# Mutating a minibinder against Trichuris acyl carrier protein

Target, acyl carrier protein from Trichuris: MPKAGRVFFGHKPPYTMKTVRDRVLLVLQLYDKINPDKLTLSSHFTNDLGLDSLDQVEVIMAMEEEFGFEIPPADGELLMTPGDIVKYVCRKEDVYE

Starting binder: PMSIEELERELERLRAELRDLMGRMEAVIEAAIRSADPAELMRIYMGLNAQYQSTLAEFKAVFRALRRAR

Folding the sequences together gives this model.
């Protein structure tokens, strides 16, 4: 727990984990190659949602623009579900529960 | 400066080109695996891959420009 005078770390991010999750899912719901009925945090982009490698590049780029930071290709290769993206963004934005 | 409509058309053109290059690269690899002398096929693959990387860079630039224009 931070002390009362220690609010400089993560205490005041513009986002919560819920807000990051909601924004990730919203971006994906608006991607026209994803069937919203199949979209969950655990849905695999390739196996469950049917995206190819170029589609996944587009998804990662949409996330970069939504959250305002770049995702290195090596990191993007490991983001196979919306939940993976949520965890990645929360780590980058210092979002704590 | 490119309009939103022009950027959208360019993005679709580049997307189609990337998918075509991906398919051609896959075909060359399949042929190289079956070939007794794959050196020429691997040279062709390297050329296709260079073209793919260049086209991908263009695609990313257009994608970013389109999002900023919207």
């Amino acid at each position: 727990m931070p002390k009362a005078g220690r609010v400089f770390f993560g205490h005041k991010p513009p986002y919560t984990m819920k807000t990051v999750r909601d924004r990730v899912l919203l971006v994906l719901q608006l991607y026209d190659k994803i069937n919203p009925d199949k979209l969950t945090l655990s849905s695999h982009f390739t196996n469950d949602l049917g995206l190819d490698s170029l589609d996944q590049v587009e998804v990662i780029m949409a996330m970069e623009e939504e959250f305002g930071f770049e995702i290195p290709p090596a990191d993007g290769e490991l983001l196979m579900t919306p939940g993976d993206i949520v965890k990645y963004v929360c780590r980058k934005e210092d979002v704590y529960e | 400066p490119m309009s939103i409509e022009e950027l959208e058309r360019e993005l679709e053109r580049l997307r189609a080109e990337l998918r075509d290059l991906m398919g051609r690269m896959e075909a060359v690899i399949e042929a190289a695996i079956r070939s007794a002398d794959p050196a020429e096929l691997m040279r062709i693959y390297m050329g296709l891959n260079a073209q793919y990387q260049s086209t991908l860079a263009e695609f990313k630039a257009v994608f970013r420009a389109l999002r900023r224009a919207r």

All structures and binding outcomes here were computed, and none was checked by experiment.

## Design 1: R19L+M22E

R19L+M22E left predicted binding about where it was. Both mutations lay in the binder's first helix, one removing a positive charge and the other adding a negative one. Neither this design nor the starting binder could be placed reliably on the target, so there were no contacts to compare. The starting binder remained the reference, the best design so far.

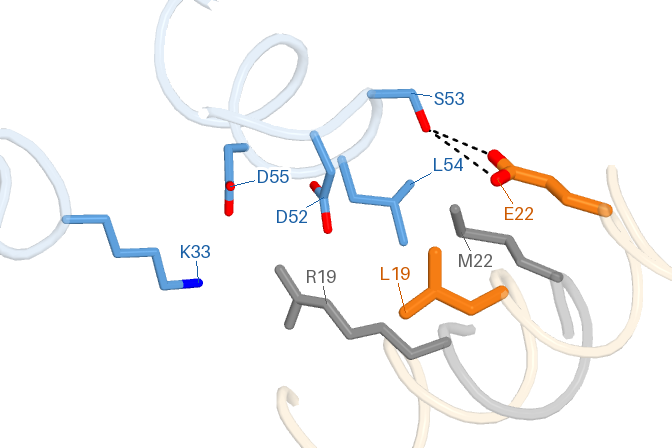
R19L+M22E near target K33 and D52 to D55, with old side chains in gray, new ones in orange and target residues in blue. Each close-up shows one of several predicted models, with close polar atoms joined by dashes; only those that persist from model to model count as bonds in the text.

## Design 2: L11H

L11H made the modelled interaction stronger. The binder now took a defined position, with H11 in helix 1 hydrogen bonded to target E58. Histidine can donate a hydrogen bond to a carboxylate and a leucine side chain cannot, which may have helped anchor the helix. This design became the reference.

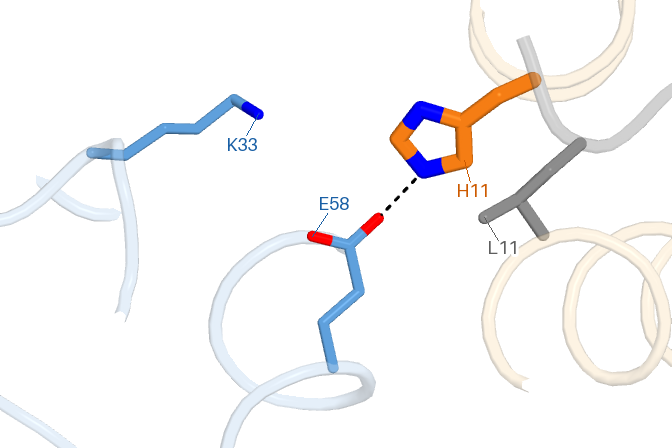
L11H with target K33 and E58.

## Design 3: A32M

A32M was expected to help, and it was kept. Neither alanine nor methionine at this helix 1 position made lasting contact with the target, so the contacts did not explain the gain.

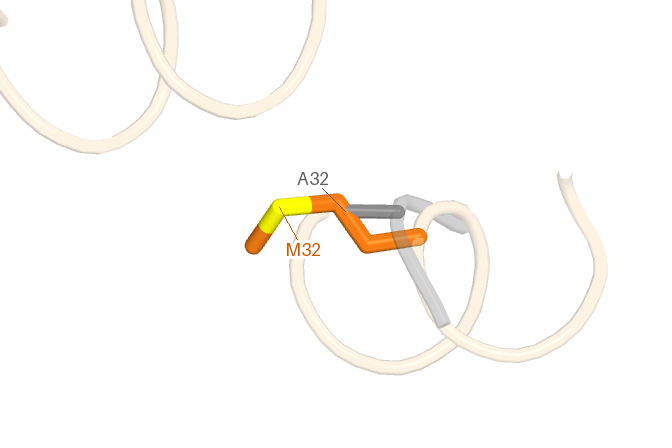
A32M, with no target residue near enough to draw.

## Design 4: R19L+M22E

R19L+M22E, now added on top of L11H+A32M, strengthened the modelled interaction. Binder R19 had formed a salt bridge with target D52, while M22 lay against target L54. Afterwards, L19 packed against target L54 and E22 hydrogen bonded to target S53. Elsewhere, binder R64 lost its salt bridge to target E65.

The pair plausibly suited this patch by keeping the target's leucine covered while giving its serine a polar partner. Its different result in design 1 suggested that it needed an already settled binder. Both mutations were carried forward.

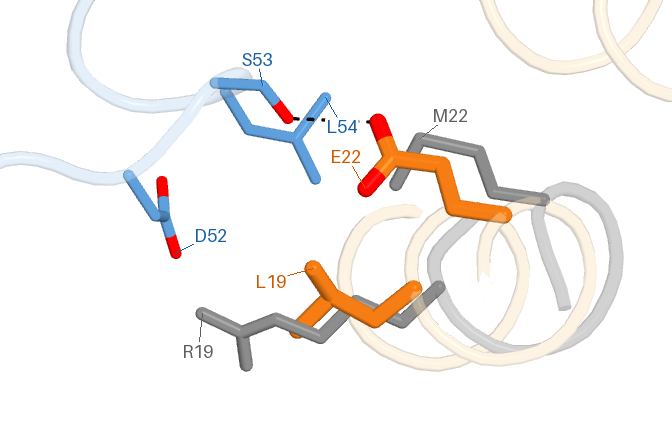
R19L+M22E with target D52, S53 and L54.

## Design 5: L18F+L19G+E22D+R67E

With L18F+L19G+E22D+R67E, the modelled interaction became far weaker, and the binder had no reliable placement. In the reference, binder L18 and L19 covered target L54, and E22 reached target S53. R67, in helix 2, rested on target A62 and E65 and formed a salt bridge with the latter.

Glycine removed a packing side chain, aspartate shortened the reach, and E67 would have faced a like charge. Any of these, or the bulk of F18, could have contributed. The reference stood.

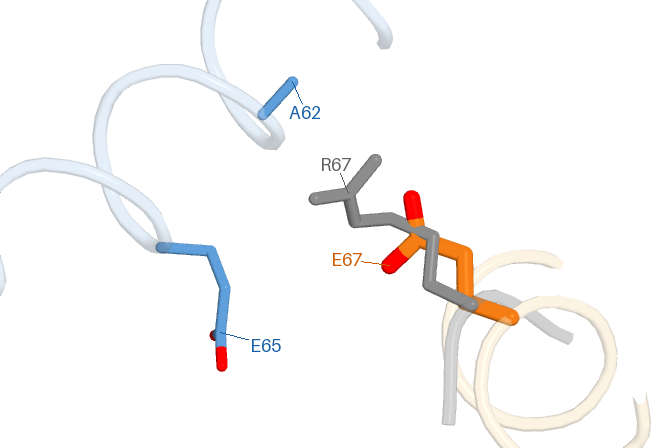
R67E with target A62 and E65.

## Design 6: R15A+E22M+Y52D+R67L

R15A+E22M+Y52D+R67L was expected to hurt badly. Binder R15, in helix 1, had formed salt bridges with target D52 and D55 and lain along target L54, despite the nearby positive charge of target K33. A15 only grazed that leucine. Binder M22 merely brushed target S53, and binder position 52 lost its faint contact with target L54.

Binder L67 packed against target M61, A62 and E65 but could not form a salt bridge. New bridges from binder R64 and R68 to target E65 did not make up the difference. The lost polar contacts were a likely cause, and the design was dropped.

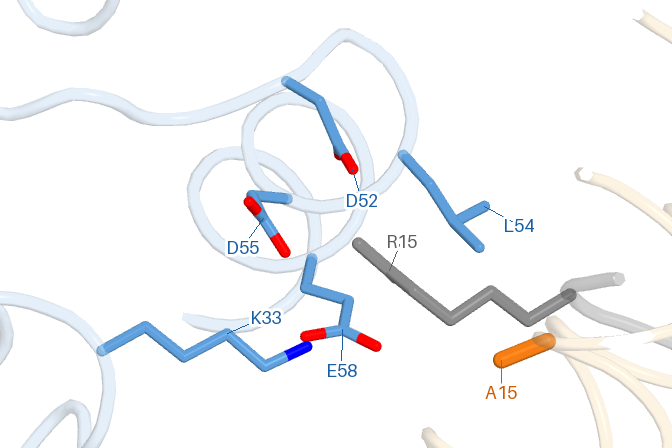
R15A with target K33, D52, L54, D55 and E58.

## Design 7: P38D+M42R+T55P

P38D+M42R+T55P gave a stronger modelled interaction and became the reference. Binder position 38 lay in the loop, and 42 and 55 in helix 2. None engaged the target consistently before or after, leaving the gain unexplained. Proline usually disturbs a helix, so a change in binder shape was possible, but no mutation could be credited alone.

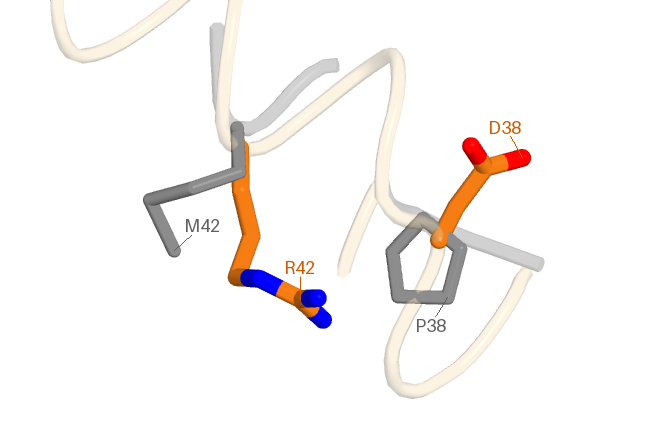
P38D+M42R, with the old binder laid onto the new pose and no target residue close enough to draw.

## Design 8: R15Y+L19I+K60V

R15Y+L19I+K60V sharply weakened the modelled interaction and was discarded. No dependable binding arrangement remained. Tyrosine could not replace the charge of binder R15 beside target D52 and D55. Isoleucine changed the shape offered to target L54, and valine was shorter than binder K60, which had stretched from helix 2 across target V57 and M61. These possible costs could not be separated.

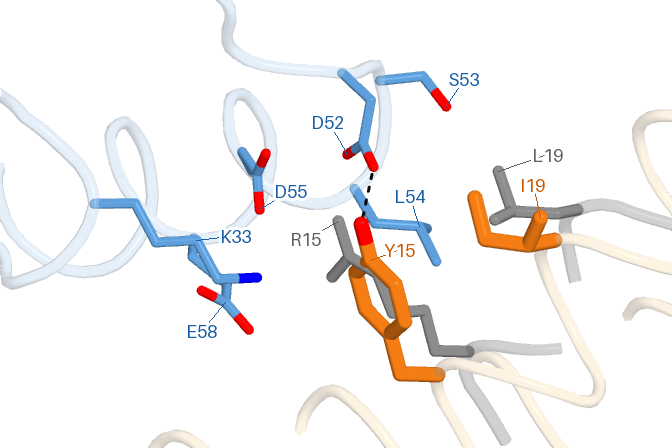
R15Y+L19I with target K33, D52 to D55 and E58.

## Design 9: R15N+F59V+R64K

R15N+F59V+R64K was also expected to hurt greatly, and the binder's position became uncertain. In the reference, helix 2 placed F59 against target L54 and E58, and R64 against target M61. Removing the charge at binder position 15 and the ring at 59 probably mattered more than exchanging arginine for lysine, though this design could not establish that. None of the mutations was kept.

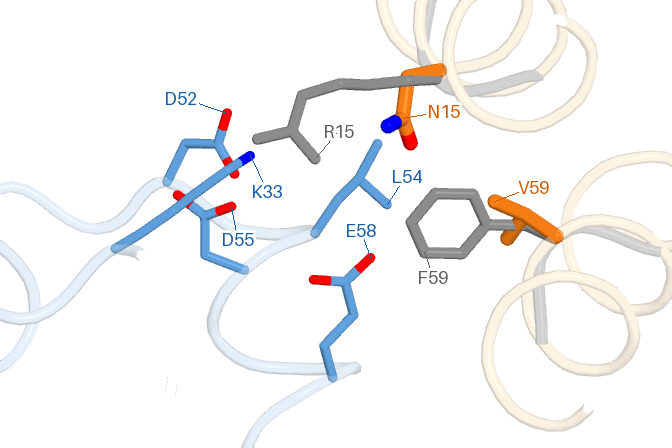
R15N+F59V laid onto the earlier design's pose, with target K33, D52, L54, D55 and E58.

## Design 10: L18V+E22Y+L56W+F59Y

After L18V+E22Y+L56W+F59Y, the modelled interaction was much weaker. On helix 1, V18 and Y22 no longer held target L54 and S53. Helix 2 found new partners: W56 met target L54 and V57, Y59 kept its packing and hydrogen bonded to target E58, and R68 bridged to target E65. However, binder K60 stopped packing against target V57, as did R67 against target E65. The additions apparently did not repay the losses, and the reference was unchanged.

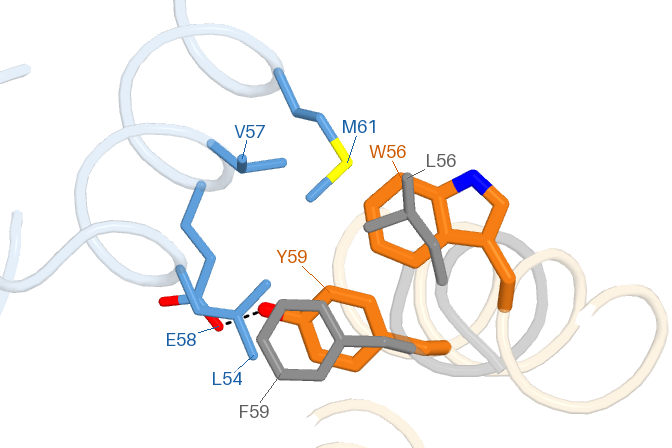
F59Y+L56W with target L54, V57, E58 and M61.

## Design 11: F63L

F63L alone made the modelled interaction far weaker and was rejected. In helix 2, leucine touched the same target residues as phenylalanine had, E58 and M61, so the contact partners did not explain the drop. A broad, flat ring may have covered the methionine and the glutamate's carbon chain better than a smaller, branched side chain.

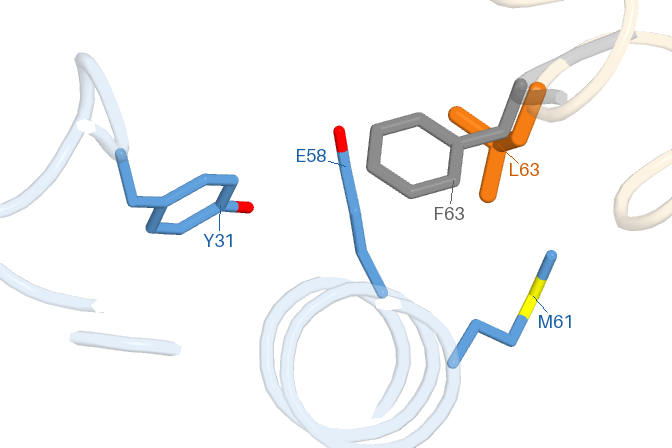
F63L with target Y31, E58 and M61.

## Design 12: F59S

F59S was expected to hurt and was not kept. Serine lost the ring's packing against target L54 and E58, although binder F63 gained a contact with target Y31. A small polar side chain was probably unable to fill this part of the interface.

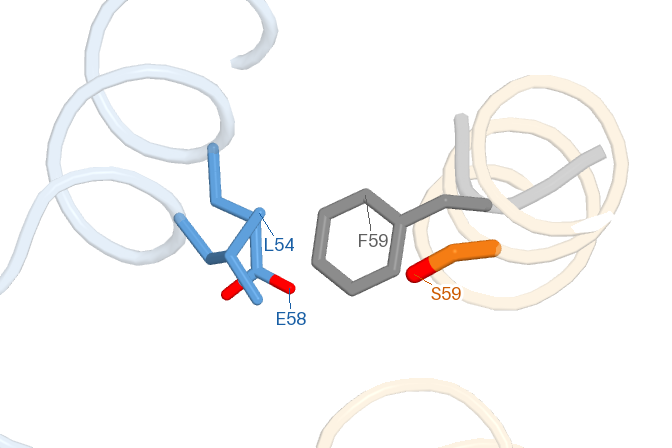
F59S with target L54 and E58.

## Design 13: E5P+D20R+G23A+F59Y

E5P+D20R+G23A+F59Y made little difference to predicted binding, so the reference stayed. The helix 1 positions had no persistent target contacts in either form. Binder Y59 preserved the packing against target L54 and E58 and added a hydrogen bond to the latter. Tyrosine thus seemed tolerated, though its extra bond brought no evident benefit in this combination.

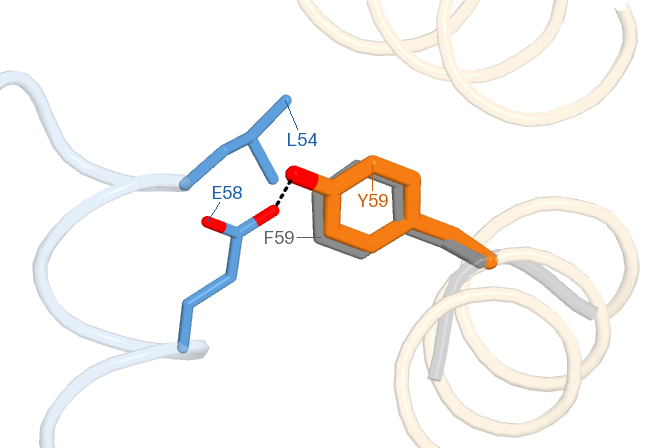
F59Y with target L54 and E58.

## Design 14: E5P+L21Y+A36G+N49D

E5P+L21Y+A36G+N49D strengthened the modelled interaction, and all were adopted into the reference. Binder positions 5 and 21 lay in helix 1, 36 in the loop and 49 in helix 2. None held a stable contact with the target before or after, so the source of the gain was unclear.

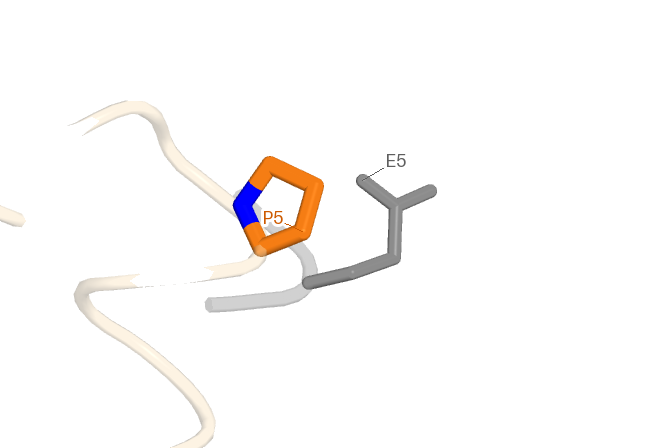
E5P, with no target residue within drawing range.

## Design 15: F59Y+K60V+F63N

F59Y+K60V+F63N was expected to hurt severely and was set aside. Binder Y59 again hydrogen bonded to target E58, and binder R64 gained a salt bridge to target E64. Binder V60 kept target M61 but lost V57, while N63 still touched target E58 and M61. Given design 11, losing the ring at position 63 was a likely cause, with the shorter reach at 60 perhaps adding to it.

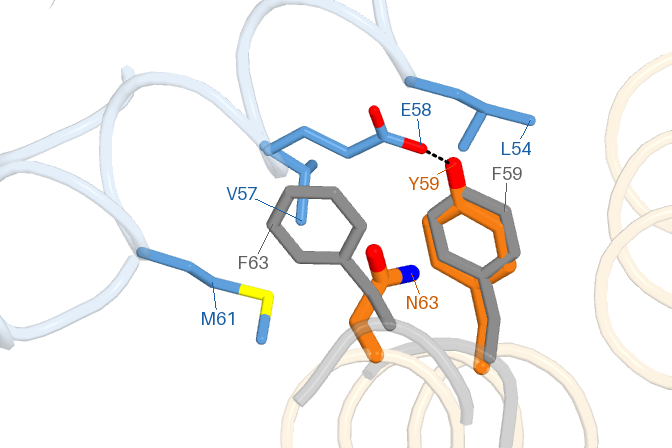
F59Y+F63N with target L54, V57, E58 and M61.

## Design 16: R15N+F59K+K60L+F63Y

R15N+F59K+K60L+F63Y left the modelled interaction far weaker, with no trustworthy placement of the binder. The mutations removed the charge that had paired with target D52 and D55, replaced the ring beside target L54 with lysine, and altered side chains that had covered target M61. Their shares in the loss were unknown, and the reference was retained.

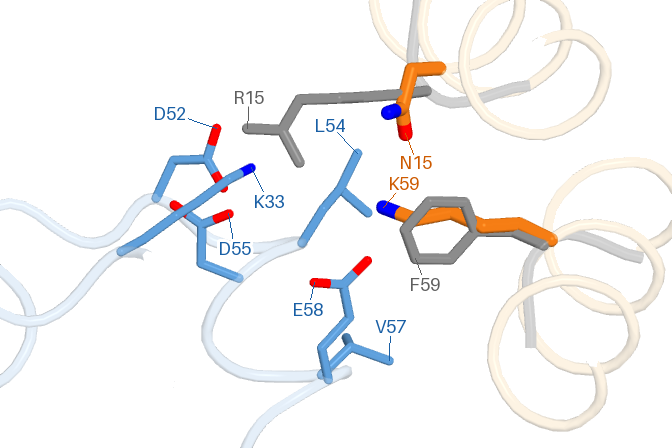
R15N+F59K laid onto the earlier design's pose, with target K33, D52, L54, D55, V57 and E58.

## The final design

Design 14 was the best overall, with a confidently predicted interface and a far stronger modelled interaction than the starting binder. It carried E5P+L11H+R19L+L21Y+M22E+A32M+A36G+P38D+M42R+N49D+T55P.

Final binder: PMSIPELEREHERLRAELLDYEGRMEAVIEAMIRSGDDAELRRIYMGLDAQYQSPLAEFKAVFRALRRAR

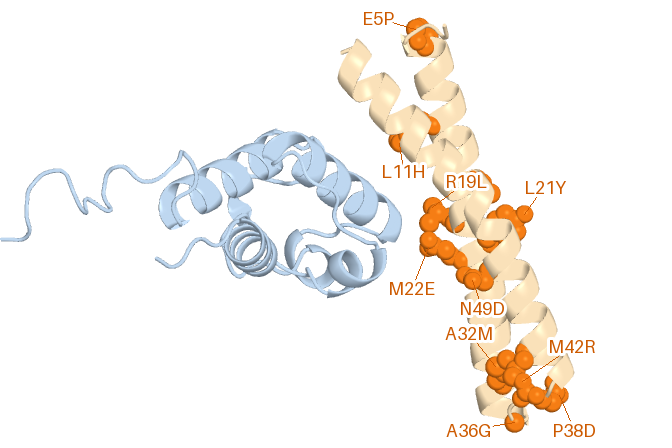
The final complex, with the target in pale blue, the binder in pale orange and side chains that differ from the start as orange spheres.

## What the predictions favored

On helix 1, the predictions favored hydrophobic cover for target L54, supplied by L18 and L19, with polar partners around it: H11 for target E58, R15 for target D52 and D55, and E22 for target S53. Every design that replaced R15 was predicted to be much weaker, although each carried other mutations too.

On helix 2, they favored aromatic rings at 59 and 63 over target L54, E58 and M61, with single mutations supporting both. Tyrosine appeared acceptable at 59. Long, basic side chains completed this face, on less direct evidence: K60 over target V57 and M61, R64 over target M61, and R67 paired with target E65.

The predictions argued against shrinking either ring and, more tentatively, against removing the positive charge at binder positions 15 or 67 or trimming the leucines. Added contacts did not reliably offset such losses, while some mutations away from the interface were expected to help for reasons the contacts did not reveal.